Substitutions in a nanobody against Syntrophoarchaeum HSP20

The starting design is a 123-residue nanobody (VHH) modelled against the heat shock protein HSP20 from Syntrophoarchaeum, where it lies along the edge of a β-strand. All structures and binding outcomes described here come from computation, not measurement.

Target sequence: MVDLPEEVFTTPPRDPIVDLFLADGEIHVTCELLGVDEESIHVCVKERTLVIHATGGMDIHTREIWLPVPVETDEIKKHYKNGVLEIILKQRSS

Starting binder: QVQLQESGGGLVQAGGSLRLSCAASGQTFGLRAMGWFRQAPGKEREFVALILLREGIRYYADSVQGRFTISRDNAETTVYLQMNSLKPEDTAVYYCAAADRPPLPYEDSFDYWGQGTQVTVSS

The predicted pose of the binder on its target:
């Protein structure tokens, strides 16, 4: 649940980098996520939206990322290092 | 009600760079996304990249990962495709596309199209 205005109070002047790469069978997401505690990072998929929630000190960070293809919601891999969150999603086979 | 004009195509040797531009005109305030597709001779038009205009989120085909970057001019409704480390298989007509809502990465999801600009990469 996002209760705070996104980007208004916690975002630096430049836009955070969010890139998605559409590979065969997978989506690879690279998200700039500075100033958060790694243990606080929660990632889930709600319908066609990837939701990232994290905290750092008193700041709350939420990202909602549109997914152009349906994905498996129970096979989410994540890796955080040096202010960058990498997420691997598996496309739902049809 | 929206017109798209591509520019920046041309002939370049392998390993080189080109920057494509796409300027949108007309009723542009409702646009939600702009992007690029390409079509090589004898092949279907394929997705290259798109950017969500309000969110700034960028989506790329795997084939261009690490080599192409999409960007937007905040002052105008213009998007760019920076193409680095070009390969002969990048040879195609590149089309700008735009949508009134967040699109899927295929051509039927886009509402407006440019006329295309040729990119030719020689070995």
């Amino acid at each position: 649940m996002v209760d705070l205005p996104e980007e208004v109070f916690t975002t630096p002047p430049r836009d955070p980098i969010v890139d998605l790469f559409l590979a065969d069978g997978e989506i690879h997401v690279t998200c700039e996520l500075l100033g958060v505690d790694e243990e606080s990072i929660h990632v889930c998929v709600k319908e066609r939206t990837l939701v990232i929630h994290a905290t750092g000190g008193m700041d709350i960070h939420t990202r909602e990322i549109w997914l152009p293809v349906p994905v498996e919601t129970d096979e989410i891999k994540k890796h955080y290092k040096n202010g960058v969150l990498e997420i691997i999603l598996k496309q739902r086979s049809s | 009600q929206v017109q798209l004009q591509e520019s920046g195509g041309g002939l370049v040797q392998a390993g080189g760079s080109l920057r494509l531009s796409c300027a949108a005109s007309g009723q542009t305030f409702g646009l939600r996304a702009m992007g690029w597709f390409r079509q090589a001779p004898g092949k279907e038009r394929e997705f290259v990249a798109l950017i969500l205009l309000r969110e700034g989120i960028r989506y790329y085909a795997d084939s261009v990962q690490g080599r192409f970057t999409i960007s937007r001019d905040n002052a105008e409704t213009t998007v760019y495709l920076q193409m680095n480390s070009l390969k002969p298989e990048d040879t195609a007509v590149y089309y700008c596309a735009a949508a009134d809502r967040p699109p899927l990465p295929y051509e039927d999801s886009f509402d407006y199209w440019g006329q295309g600009t040729q990119v030719t990469v020689s070995s």

Residues are numbered sequentially along each chain, not by an antibody scheme. The binder's Arg58 (CDR2), Tyr60 and Asp62 (framework) form backbone hydrogen bonds with target Val18, Leu20 and Leu22, and Arg58 adds a salt bridge to target Asp19. Also in CDR2, Ile57 rests on target Val18 and Ile65, and Tyr59 on target Leu20, Trp66 and Pro68. From CDR3, Pro102, Leu104 and Pro105 together cover target Leu22, Trp66 and Pro68.

Variant 1. R58M/P103R/P105L is predicted to be a large loss for binding. Methionine cannot keep Arg58's salt bridge to target Asp19, and CDR3 gives up two prolines, one of which lay against target Leu22 and Pro68. The variant has no reliable pose, and the three effects cannot be separated. The starting design is kept.

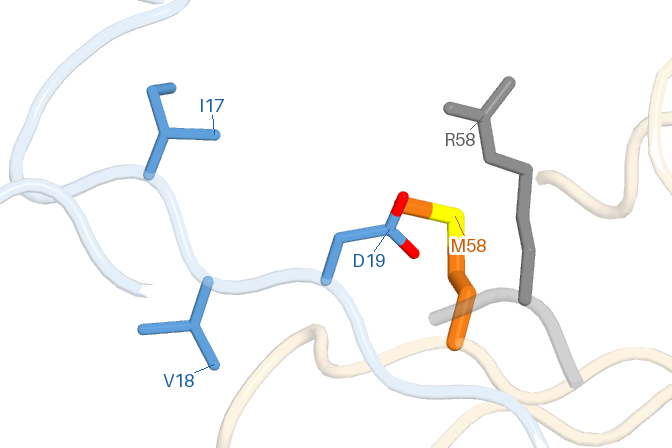
R58M beside target Ile17, Val18 and Asp19, with the old side chain in gray, the new one in orange and target residues in blue. In every panel, a dashed line is a polar contact in that particular model; only those that persist from model to model count as bonds in the text.

Variant 2. With I57Y/R58S/Y59M, the binder is expected to bind far less strongly. These CDR2 changes add bulk beside target Val18 and Ile65, remove the charge facing target Asp19, and take an aromatic ring off target Leu20, Trp66 and Pro68. Any of them could explain why no dependable pose emerges. The starting design stays.

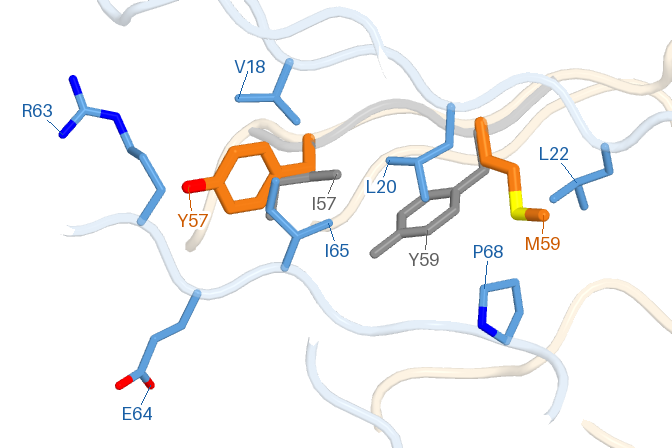
I57Y and Y59M laid onto the earlier design's pose, near target Val18, Leu20, Ile65 and Pro68.

Variant 3. Our model estimates that L104P boosts binding. In CDR3, Leu104 touched target Trp66 and Pro68, whereas proline keeps only Trp66. The contacts do not explain the gain, though proline's restricted backbone may favor a useful loop shape. This becomes the best design so far.

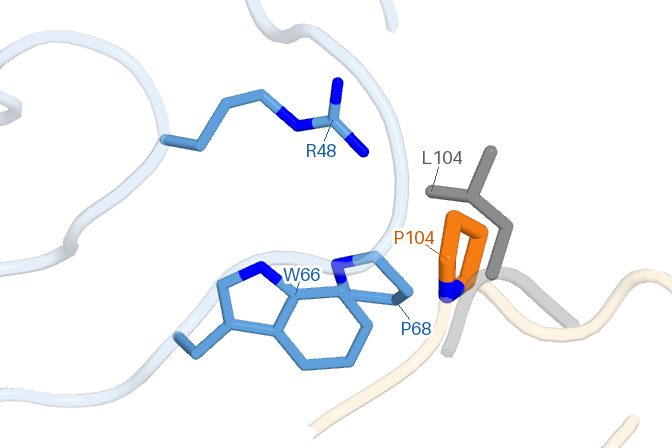
L104P with target Arg48, Trp66 and Pro68.

Variant 4. Next is E107F, and the predicted call is essentially no change in binding. Neither glutamate nor phenylalanine makes lasting contact with the target from this CDR3 position, which probably explains why so different a side chain matters so little. It is not carried forward.

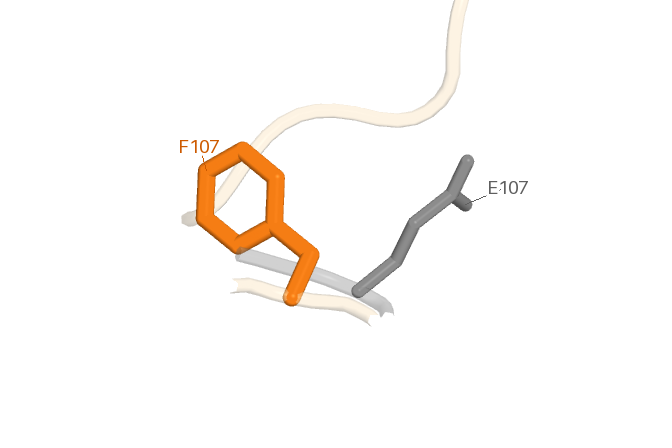
E107F, with no target residue close enough to draw.

Variant 5. The I57V/P103W/Y106S variant is modelled as a much weaker binder than the best design so far. The shorter Val57 still meets target Val18 but loses target Ile65. In CDR3, Trp103 only grazes target Trp66, as proline did, and Ser106 loses tyrosine's faint contact with target Pro68 and Val69. The pose also shifts. No single substitution can be blamed, and all three are dropped.

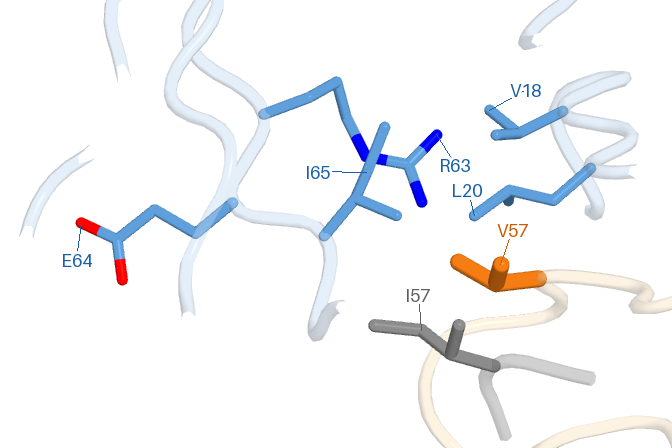
I57V with target Val18, Leu20 and Ile65.

Variant 6. With P103A present, the binder's hold on the target is predicted to loosen greatly. Alanine, like proline, only brushes target Trp66, yet the binder moves. Direct contact offers little explanation, so the proline may be supporting the shape of this particular CDR3 sequence. Pro103 stays.

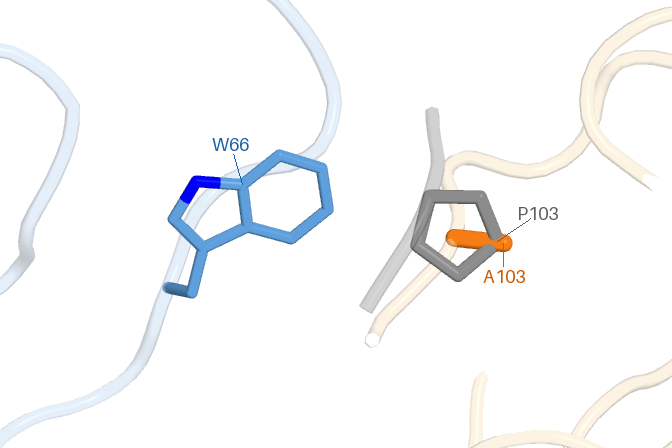
P103A beside target Trp66.

Variant 7. G56R/R58E/P104M is a large computed loss for binding. Gly56, which scarcely reached target Val18, gains a long charged side chain, and methionine replaces the proline on target Trp66. Glu58 would face target Asp19 with a like charge. Repulsion is a plausible cause, but the substitutions come together and the binder cannot be placed with confidence. None is kept.

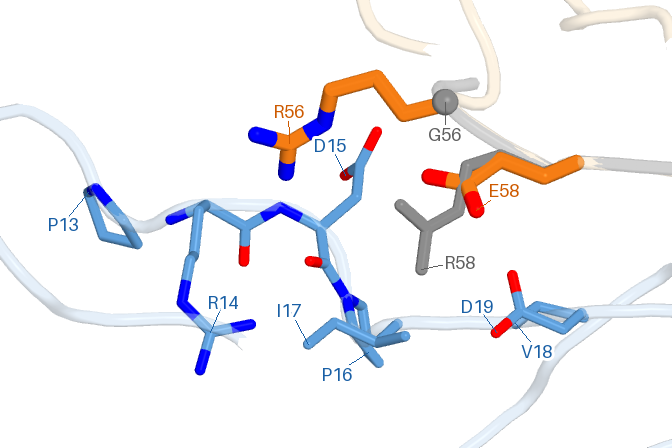
R58E and G56R laid onto the earlier design's pose, along the target stretch from Pro13 to Asp19.

Variant 8. If the binder carries Y59N, it is expected to bind far less strongly. Tyr59 lay against target Leu20, Trp66 and Pro68 while hydrogen bonding to the Trp66 backbone. Asparagine is probably too short and polar to do both jobs, and no trustworthy pose results. Tyr59 is retained.

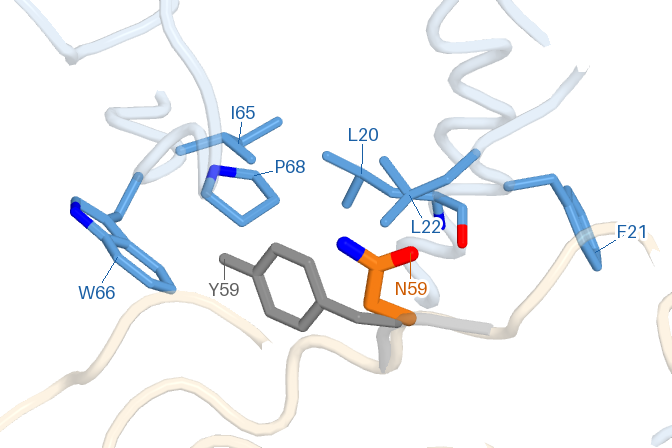
Y59N laid onto the earlier design's pose, among target Leu20, Trp66 and Pro68.

Variant 9. Our model estimates that R58Y sharply diminishes binding. Tyrosine could in principle keep the backbone hydrogen bonds to target Val18 and Leu20, but it cannot form a salt bridge with target Asp19. This change alone leaves the pose uncertain, suggesting that the charge pair helps secure the strand pairing. Arg58 stays.

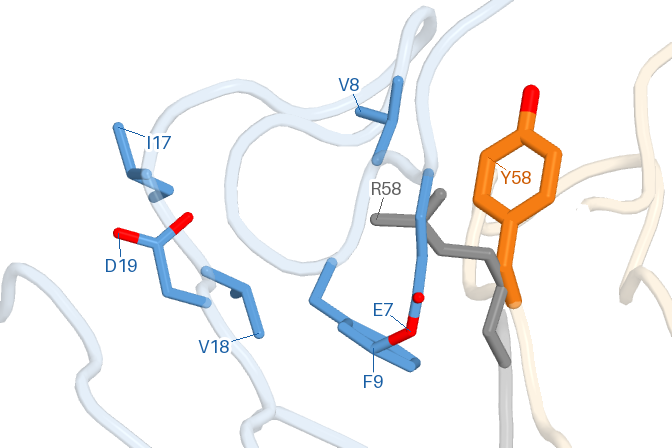
R58Y with target Phe9, Ile17, Val18 and Asp19.

Variant 10. For D108N, the predicted call is that binding stays about the same. This CDR3 residue has no persistent target contact as either aspartate or asparagine, so its charge appears to contribute little. The best design so far is unchanged.

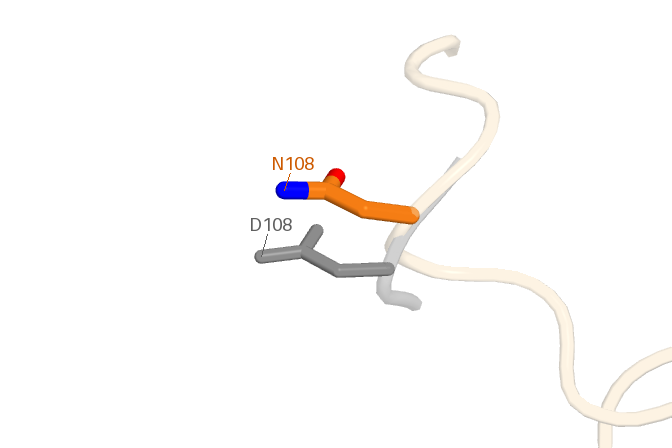
D108N, with no target residue near enough to be shown.

Variant 11. The Y59Q variant is predicted to be a far weaker binder than the best design so far. Glutamine reaches further than asparagine and can hydrogen bond, but again no reliable pose is found. The nonpolar patch of target Leu20, Trp66 and Pro68 seems to need tyrosine's broad ring, and the substitution is dropped.

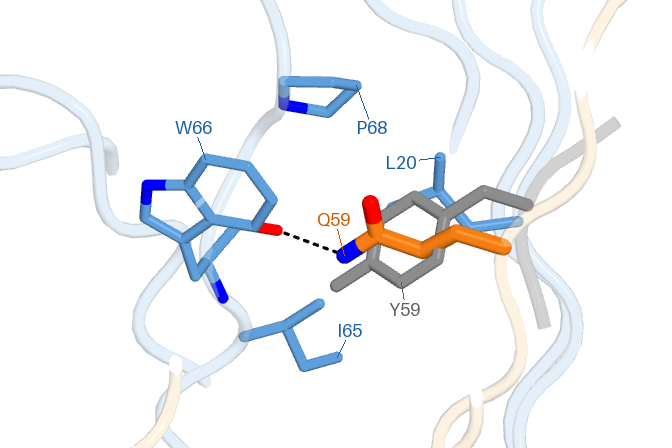
Y59Q with target Leu20, Ile65, Trp66 and Pro68.

Variant 12. With I57V/P102R/P104D in place, the binder's modelled hold loosens greatly. Val57 again loses target Ile65. In a shifted pose, Arg102 and Leu52 meet target Trp66, Pro105 reaches target Val69, and Asp104 trades proline's contact with Trp66 for a salt bridge to target Arg48. The new contacts apparently do not make up for what is disturbed, though the responsible substitution is unclear. The variant is set aside.

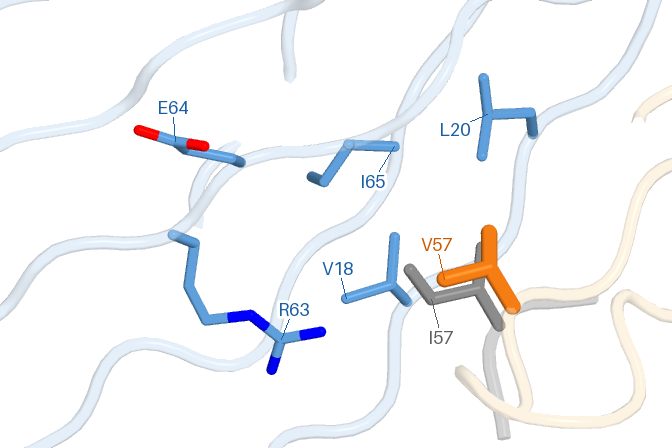
I57V near target Val18, Leu20 and Ile65.

Variant 13. P105S is a predicted loss for binding. Pro105 sat against target Pro68, whereas the small, polar serine only skims target Trp66 and Pro68. Binder Pro104 gains a backbone hydrogen bond to target Arg48, but framework Phe47 and Tyr60 lose their packing on target Leu22 and Phe21, respectively. The effect thus seems to spread beyond CDR3, and Pro105 is kept.

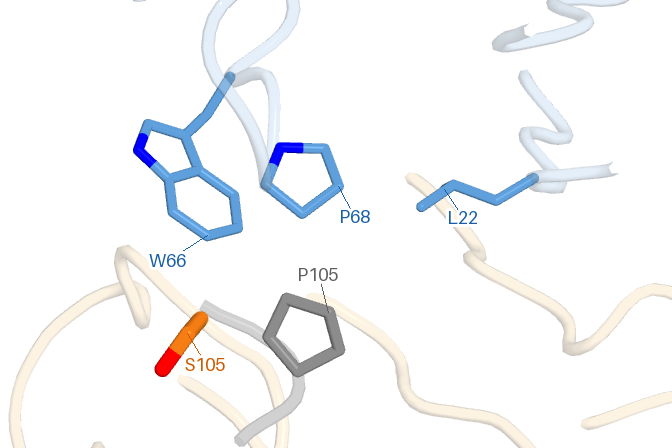
P105S with target Leu22, Trp66 and Pro68.

Variant 14. Given I57L, the binder is expected to bind much less strongly. Leucine matches isoleucine in size and hydrophobicity, yet the variant has no convincing pose. The fit against target Val18 and Ile65 may depend on shape, and isoleucine's β-branching also suits an extended strand. Ile57 remains.

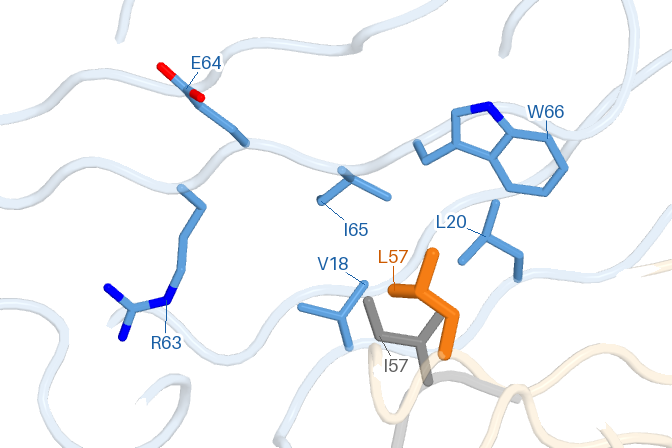
I57L with target Val18, Leu20, Ile65 and Trp66.

Variant 15. Our model estimates that P102E boosts binding. In the best design so far, Pro102 has no consistent target contact, while glutamate lies against target Trp66, presumably through its methylene groups. Elsewhere, binder Arg72 gains a salt bridge to target Asp15. Either contact may contribute. P102E joins L104P in the new best design so far.

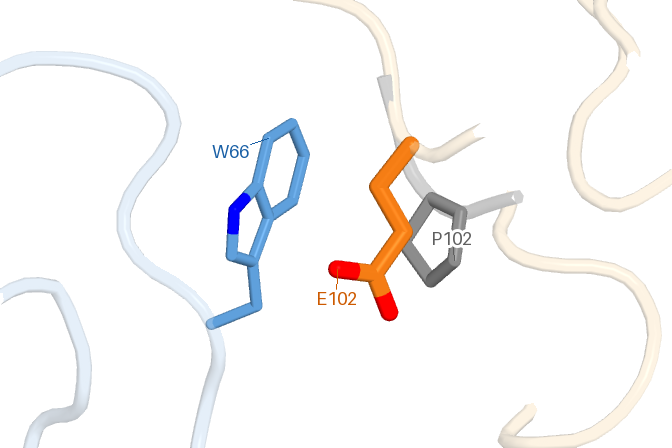
P102E beside target Trp66.

Variant 16. For E102L/P103L/P104I, the predicted call is enhanced binding. Leu102 keeps the contact with target Trp66, while Leu103 makes only glancing contacts where Pro103 had come to rest on that ring. Ile104 settles against target Arg48, Pro68, Val69 and Pro70, whereas proline only grazed Trp66 and Pro68. The unchanged binder Tyr106 now packs against target Trp66 and Val69 and forms a backbone hydrogen bond with target Pro68. Nonpolar side chains on a freer backbone may let CDR3 fit more closely, but the credit belongs to the three together. All are carried forward.

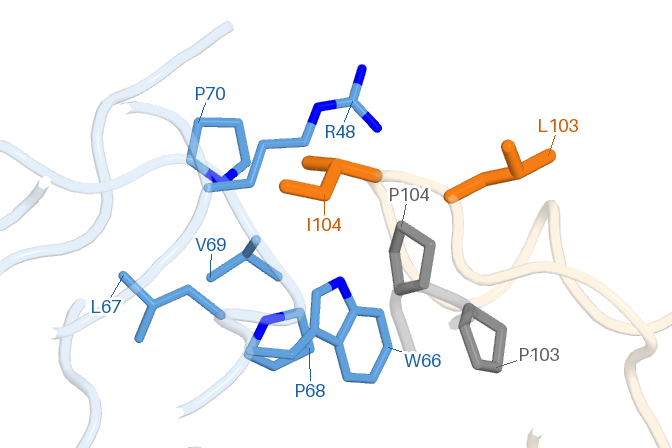
P104I and P103L, with the old binder laid onto the new pose, near target Arg48, Trp66, Pro68, Val69 and Pro70.

The best design overall is variant 16, which differs from the start by P102L/P103L/L104I. It is predicted to bind far better than the starting design, and its interface is modelled with confidence.

Final binder: QVQLQESGGGLVQAGGSLRLSCAASGQTFGLRAMGWFRQAPGKEREFVALILLREGIRYYADSVQGRFTISRDNAETTVYLQMNSLKPEDTAVYYCAAADRLLIPYEDSFDYWGQGTQVTVSS

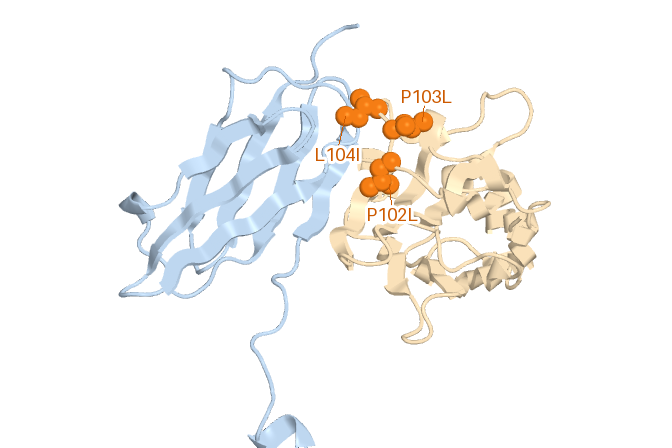
The whole final complex, with the target in pale blue, the binder in pale orange and the side chains that differ from the start as orange spheres.

Against this target, the predictions favor a binder whose backbone at positions 58, 60 and 62 pairs with the target strand from Val18 to Leu22. In CDR2 they favor β-branched Ile57 against target Val18 and Ile65, positive Arg58 opposite target Asp19, and aromatic Tyr59 over target Leu20, Trp66 and Pro68, with its hydrogen bond to the Trp66 backbone. Framework Phe47, Tyr60 and Gln65 add packing around target Phe21 and Leu22, though they are untested by substitution.

The predicted gains come from CDR3, where the favored arrangement has nonpolar Leu102 on target Trp66, Ile104 against target Arg48 and the Pro68 to Pro70 loop, and aromatic Tyr106 spanning target Leu22, Trp66, Pro68 and Val69. The changes tried at binder positions 107 and 108 make little difference. The predictions argue against reshaping Ile57, removing the charge of Arg58, replacing Tyr59 with a polar amide or putting serine at 105. CDR3 prolines are best judged in context: alanine alone at 103 is strongly disfavored, while leucine there is accommodated when its neighbors change with it.